Designing a nanobody against a DUF3888 protein

The target is a DUF3888 domain-containing protein from Paenibacillus lycopersici, possibly just one domain of it.

Target sequence: MLLLLLLPHMEHELAKGYADVLKSPPMLYPYYVDVVNTERLNGFRGFSLRIVLDAVPTVGPHIAVGEDKFTFDISPIADVKLVRYEHVKGPDPSSFPPNYKDLLK

The binder is a nanobody (VHH), with binding loops CDR1, CDR2 and CDR3.

Starting sequence: QVQLQESGGGLVQAGGSLRLSCAASGRDRMILAYGWFRQAPGKEREFVAAIDRFGGRTKYVDSVKGRFTISRDNSKNTVYLEMNSLKPEDTAVYYCGAAYIGDDLYIREEEVDYWGQGTQVTVSS

Computed backbone of the complex, before any changes:
Amino acid sequence: MLLLLLLPHMEHELAKGYADVLKSPPMLYPYYVDVVNTERLNGFRGFSLRIVLDAVPTVGPHIAVGEDKFTFDISPIADVKLVRYEHVKGPDPSSFPPNYKDLLK
Amino acid sequence: QVQLQESGGGLVQAGGSLRLSCAASGRDRMILAYGWFRQAPGKEREFVAAIDRFGGRTKYVDSVKGRFTISRDNSKNTVYLEMNSLKPEDTAVYYCGAAYIGDDLYIREEEVDYWGQGTQVTVSS
């Protein structure tokens, strides 16, 4: 359930990150997202959760276009904050099937 | 970068069984599916079975349904093909493939991003 809260934030960053290379924003399905780490943080305003996610966004018929990592801090007082976005790799145009290469800019 | 290595092929009599293994080394998060393919002498390489990297979904070509089972051991990063009730027409070089496409798991040869070297399976009558 926590992942469903974070998906809109991740999709927003992916749309920006892939804008120069994809004709449309990539899709992010929850089952293509791994939770890499979770950590409880004590802050000035109480308890926070730090979560690190490793995601594989896709286009078309679930063609993987990259690997992207996200770090969020989540506060009980309502804030979801993107602490870090890291584009790890992709896309690799040579790995696209020939009939789907028109999805790349 | 990922390398795929098949093992477990051999000679078996009709009605027998074999288990093929495909060990993956290296890391590529973008792989969404693994598959088995086979190429009989004088024929094109054909899809046999595939498994979803994350969801445990599987797909089989009709000619092997009920006889072959694809599975994956996440802890060993290894994909298996258990082949039962083997027939002479199952004789082929079997290839493991990995793909960045995971839709219906019916993976076409041109959609495979990494190939293994192949292992021979021979079924005698």

Residues are numbered sequentially along each chain. The site on the target includes strand residues D34, D54, E67 and K89, with loop residues around Y32, from P61 to G66 and from S95 to Y100. However believable they look, all structures and binding effects here are computed, not measured. Each mutant is built from and compared with the reference, the best design so far.

1. M30T changes a CDR1 methionine that rests against target A64, V65, G66 and K89. Is this mutant predicted to be better, worse or tied? Result: Far worse. No reliable binding pose emerges. Threonine, short and branched, probably cannot cover the surface that methionine spans.

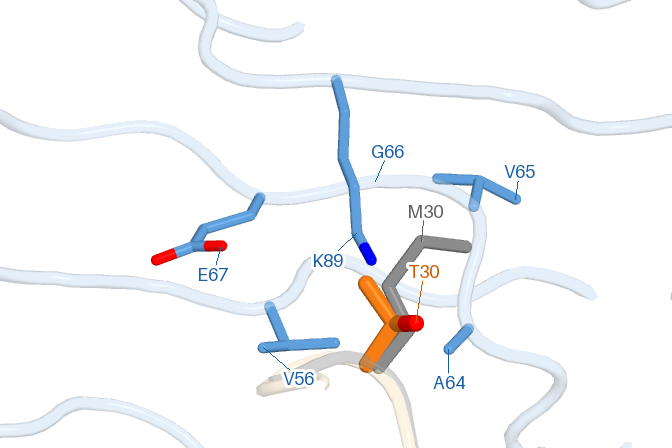
Binder M30T near target A64, V65, G66 and K89, with the old side chain gray, the new one orange and target residues blue. These views use one predicted model apiece and draw its polar contacts as dashes; some don't hold up in repeat predictions, and the text doesn't count them.

2. M30S puts serine at the same binder position. What does that do to predicted affinity? Result: It reduces it sharply, again leaving the pose uncertain. Serine has no branch, so lost reach and nonpolar surface seem a likelier shared cause than branching.

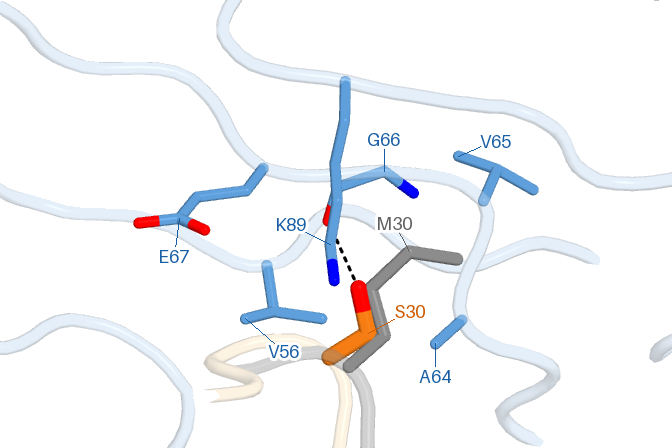
Binder M30S near target A64, V65, G66 and K89.

3. M30R is paired with D103K, which replaces a CDR3 aspartate lying against target P61. Is the prediction a stronger binder, a weaker one or no change? Result: Much weaker, with no trustworthy pose. Arginine has length but brings positive charge near target K89, which may be unfavorable, though the two replacements cannot be judged separately.

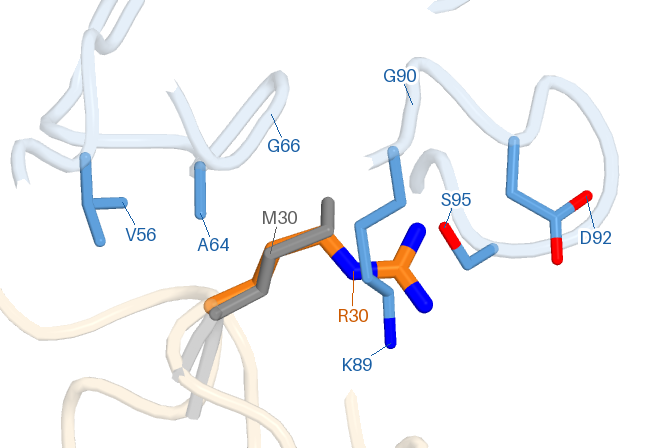
Binder M30R, overlaid on the reference pose, near target A64, G66, K89 and D92.

4. M30E comes with R27Y, which replaces a CDR1 arginine that forms salt bridges with target D54 and E67. Would this be a step backward? Result: Yes, predicted binding worsens greatly, and the binder cannot be placed with confidence. Losing those bridges could be responsible, as could putting a charge where methionine packed.

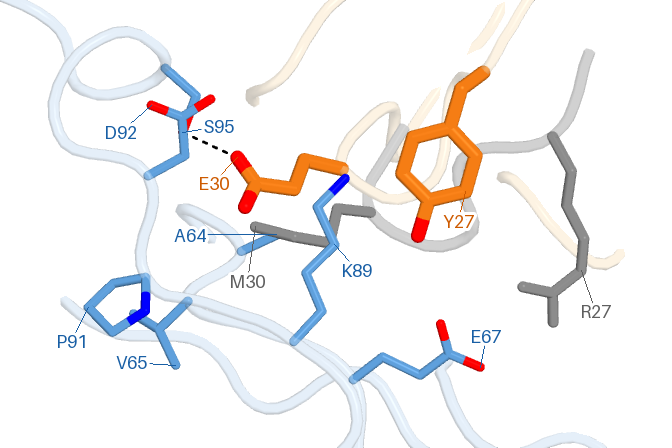
Binder R27Y and M30E, with target A64, V65, E67 and K89.

5. D28F replaces the CDR1 aspartate that pairs with target K89. Would you expect the binder's hold to loosen? Result: Yes, the modelled hold loosens greatly, and no dependable pose remains. Phenylalanine cannot form a salt bridge, which suggests that the charge pair matters, although the ring's bulk may also interfere.

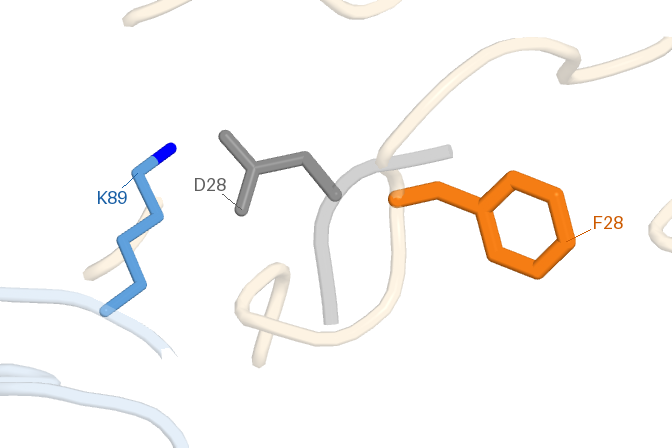
Binder D28F beside target K89.

6. Y100L and D103S both alter CDR3. Binder Y100 makes a backbone hydrogen bond with target A64 and touches S95, while binder D103 lies against target P61. What affinity change is expected? Result: A decrease. L100 keeps the backbone bond and packs on A64 instead of S95. S103 adds a backbone bond to P61, and binder R53 gains a salt bridge with target D34. These gains do not explain the decline, and neither replacement can be singled out.

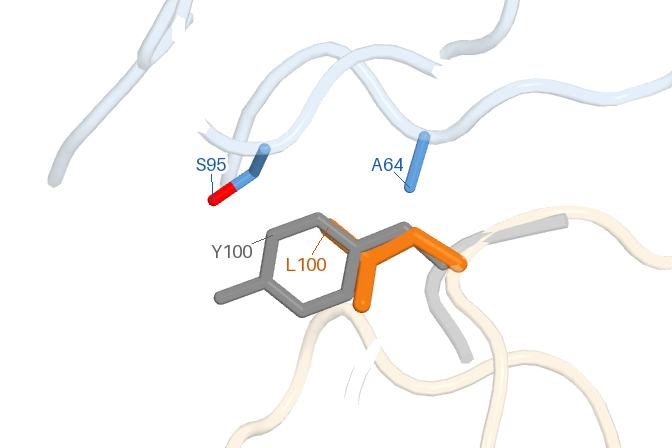
Binder Y100L near target A64 and S95.

7. E110D shortens a CDR3 glutamate that only grazes target P98. Does the prediction come out better, worse or tied? Result: Better, and this mutant becomes the reference. D110 packs against P98, although binder Y100 loses contact with target S95, and binder E111 with target P97. The shorter side chain may sit more snugly against the proline ring while keeping its charge.

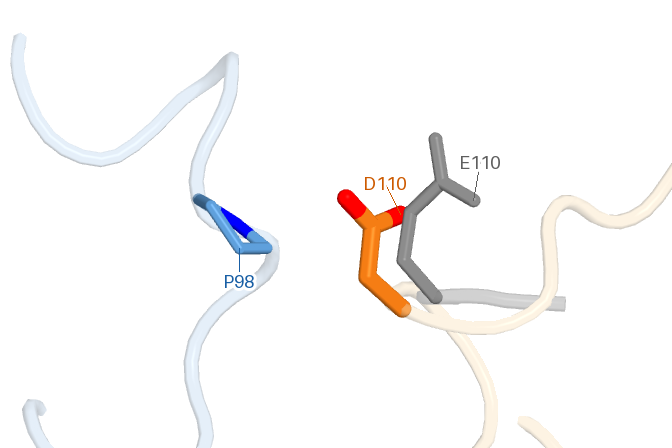
Binder E110D beside target P98.

8. Y100H changes the binder tyrosine whose backbone bonds to target A64. What happens to predicted affinity? Result: It stays about the same, so the reference stands. Histidine keeps the bond, which uses main-chain atoms and so presumably does not need the tyrosine ring.

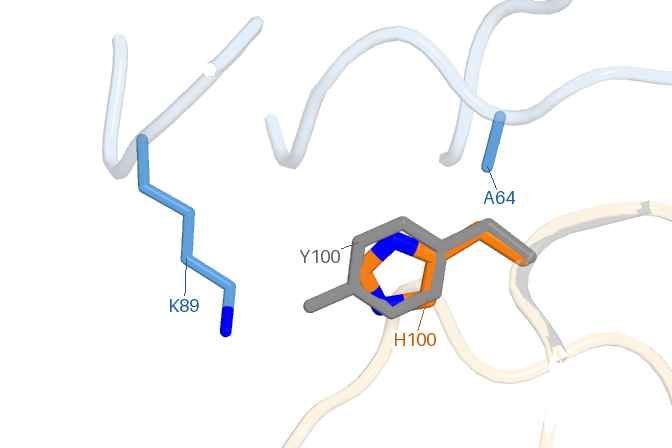
Binder Y100H near target A64 and K89.

9. D113V replaces a CDR3 aspartate that scarcely reaches target S95. Does the model give a stronger binder, a weaker one or no change? Result: Stronger, and V113 joins D110 in the reference. Valine packs against S95. A compact nonpolar group may settle there more easily than a carboxylate, which is costly to strip of water.

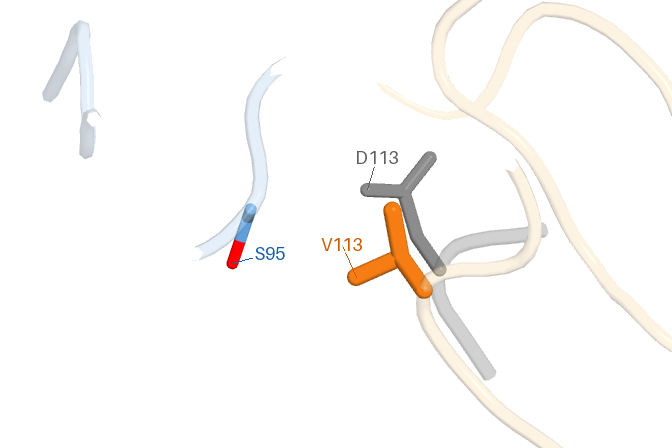
Binder D113V beside target S95.

10. R29K is combined with D110H. Binder R29, in CDR1, packs on target D34, D54, V56 and E67, forms salt bridges with both aspartates, and hydrogen-bonds to the backbone of target Y32 and D54. Binder D110 rests on target P98. Is this a step backward? Result: Yes, predicted binding worsens. K29 keeps the packing and bridges but loses the backbone bonds. H110 still meets P98, while binder I101 loses contact with target Y100. Either replacement, or both, could be the cause.

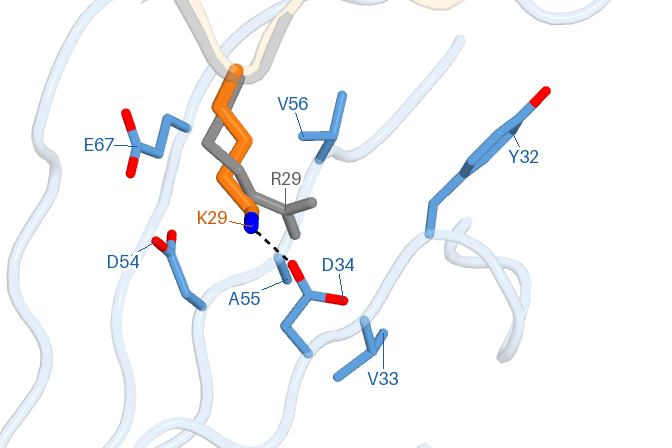
Binder R29K near target Y32, D34, D54, V56 and E67.

11. L32F enlarges a CDR1 leucine that sits against target Y32 and A64. Should the hold loosen? Result: Yes, it is predicted to loosen. The ring keeps both contacts and also reaches target V56, T58 and H62, but the backbone bond between binder G102 and target H62 disappears. The extra bulk may push CDR3 out of place.

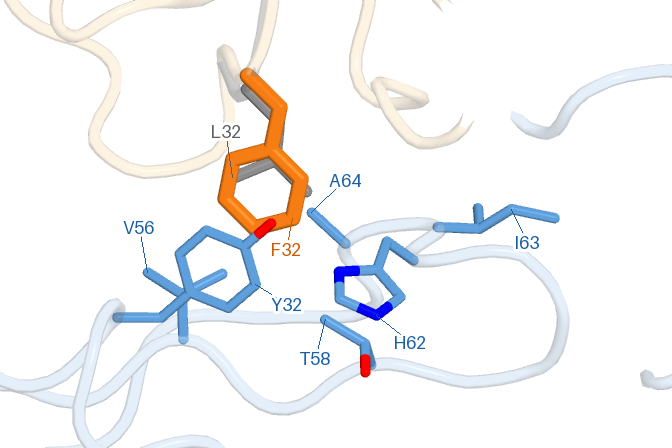
Binder L32F among target Y32, V56, T58, H62 and A64.

12. M30F offers an aromatic ring to target A64, V65, G66 and K89, where the binder's methionine lies. What change in affinity is expected? Result: A large decrease. Phenylalanine keeps those contacts and adds target G90, while binder I101 and D103 newly touch target P61 and H62, respectively. The contacts do not account for the drop. Taken with the other replacements here, it suggests that methionine's slim, flexible shape matters along with its nonpolar character.

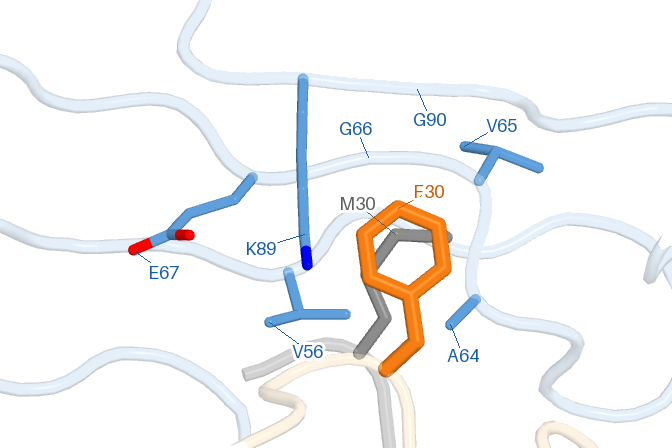
Binder M30F near target A64, V65, G66, K89 and G90.

13. L32D puts an acid in place of the binder leucine touching target Y32 and A64. Is the predicted result better, worse or a tie? Result: Far worse. D32 hydrogen-bonds to target Y32 but no longer packs on A64. Despite a few new contacts elsewhere, binder Y100 loses its backbone bond to A64, and binder R29 its salt bridge to target D54. A charge probably suits this largely nonpolar spot poorly.

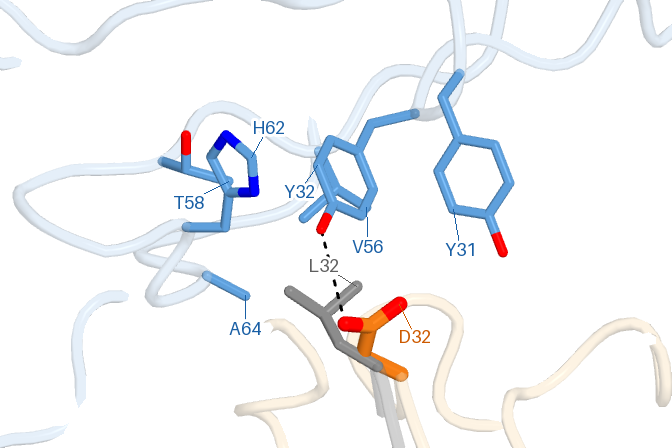
Binder L32D near target Y32, V56, H62 and A64.

14. Y100H returns, now with G102A. These CDR3 residues make backbone bonds with target A64 and H62, respectively, and in the current reference the tyrosine also touches target S95. What does the pair do to predicted affinity? Result: It raises it, and both replacements enter the reference. The backbone bonds persist and the S95 contact goes, while binder R53 now packs on target Y32, and binder I101 on target P97. Alanine may stiffen the loop, and Y100H alone was neutral earlier, but G102A is untested by itself, so the credit stays with the pair.

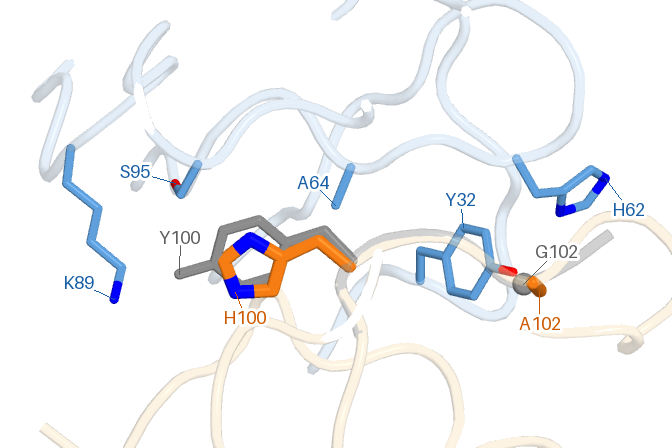
Binder Y100H and G102A near target H62, A64 and S95.

15. D103G removes a CDR3 side chain from a residue that now both packs on target P61 and bonds to its backbone. Is the predicted binder stronger, weaker or unchanged? Result: Essentially unchanged, so the reference keeps D103. Glycine retains the backbone bond but loses the packing, and binder R53 leaves target Y32. Those lost contacts appear to contribute little.

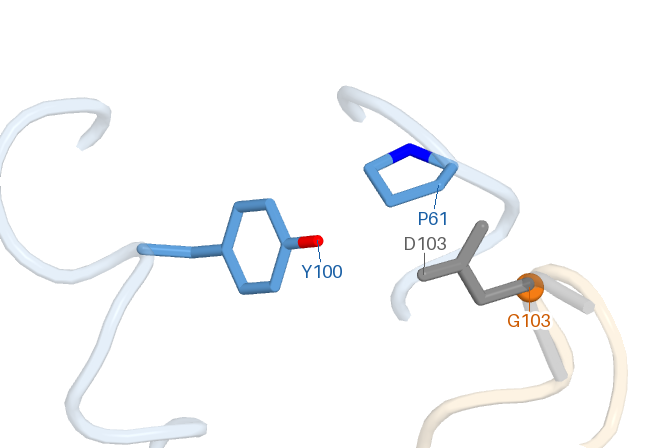
Binder D103G near target P61 and Y100.

16. R29N replaces the CDR1 arginine that forms salt bridges with target D34 and D54 and also packs on V56 and E67. Would that be a step backward? Result: No, predicted binding more or less stands still, and the reference keeps R29. Asparagine gives up both bridges but hydrogen-bonds to D54 and still touches V56 and E67. A positive charge therefore seems dispensable here.

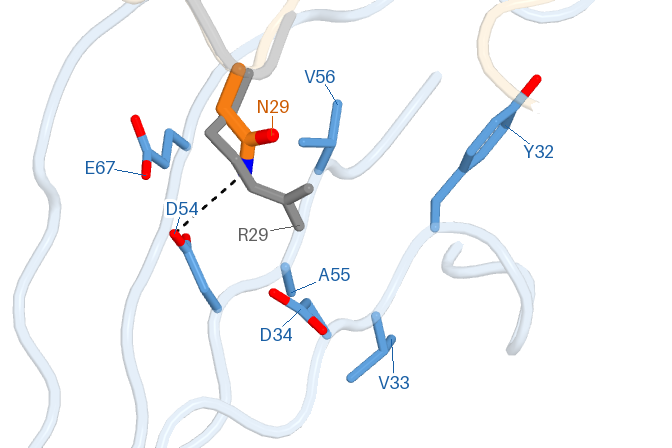
Binder R29N near target D34, D54, V56 and E67.

The best design is mutant 14, which carries Y100H, G102A, E110D and D113V. It is predicted to bind far better than the starting design, with a confidently modelled interface.

Final sequence: QVQLQESGGGLVQAGGSLRLSCAASGRDRMILAYGWFRQAPGKEREFVAAIDRFGGRTKYVDSVKGRFTISRDNSKNTVYLEMNSLKPEDTAVYYCGAAHIADDLYIREDEVVYWGQGTQVTVSS

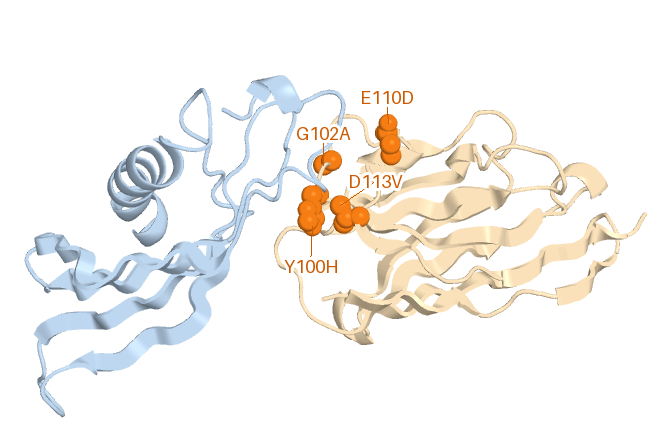
The final complex, with the target pale blue, the binder pale orange and side chains that differ from the start shown as orange spheres.

What does this target want from a binder? In CDR1, the predictions favor methionine at 30 against target A64 to G66, leucine at 32 against target Y32 and A64, and aspartate at 28 opposite target K89. Binder R27 is worth keeping for its bridges to target D54 and E67, though it was never changed alone. Binder position 29 accepts arginine or asparagine.

In CDR3, the predictions favor preserving the backbone bonds from binder 100, 102 and 103 to target A64, H62 and P61, with histidine at 100 and alanine at 102 as a pair, and aspartate or glycine at 103. They also favor aspartate at binder 110 against target P98 and valine at 113, although the valine's contact with target S95 is not evident in the final model.

The predictions argue against short polar or aromatic side chains at binder 30, and probably charged ones too, against phenylalanine or aspartate at 32, and against trading the acid at 28 for a ring. Extra contacts alone are a poor guide, since several mutants gain them while predicted binding falls.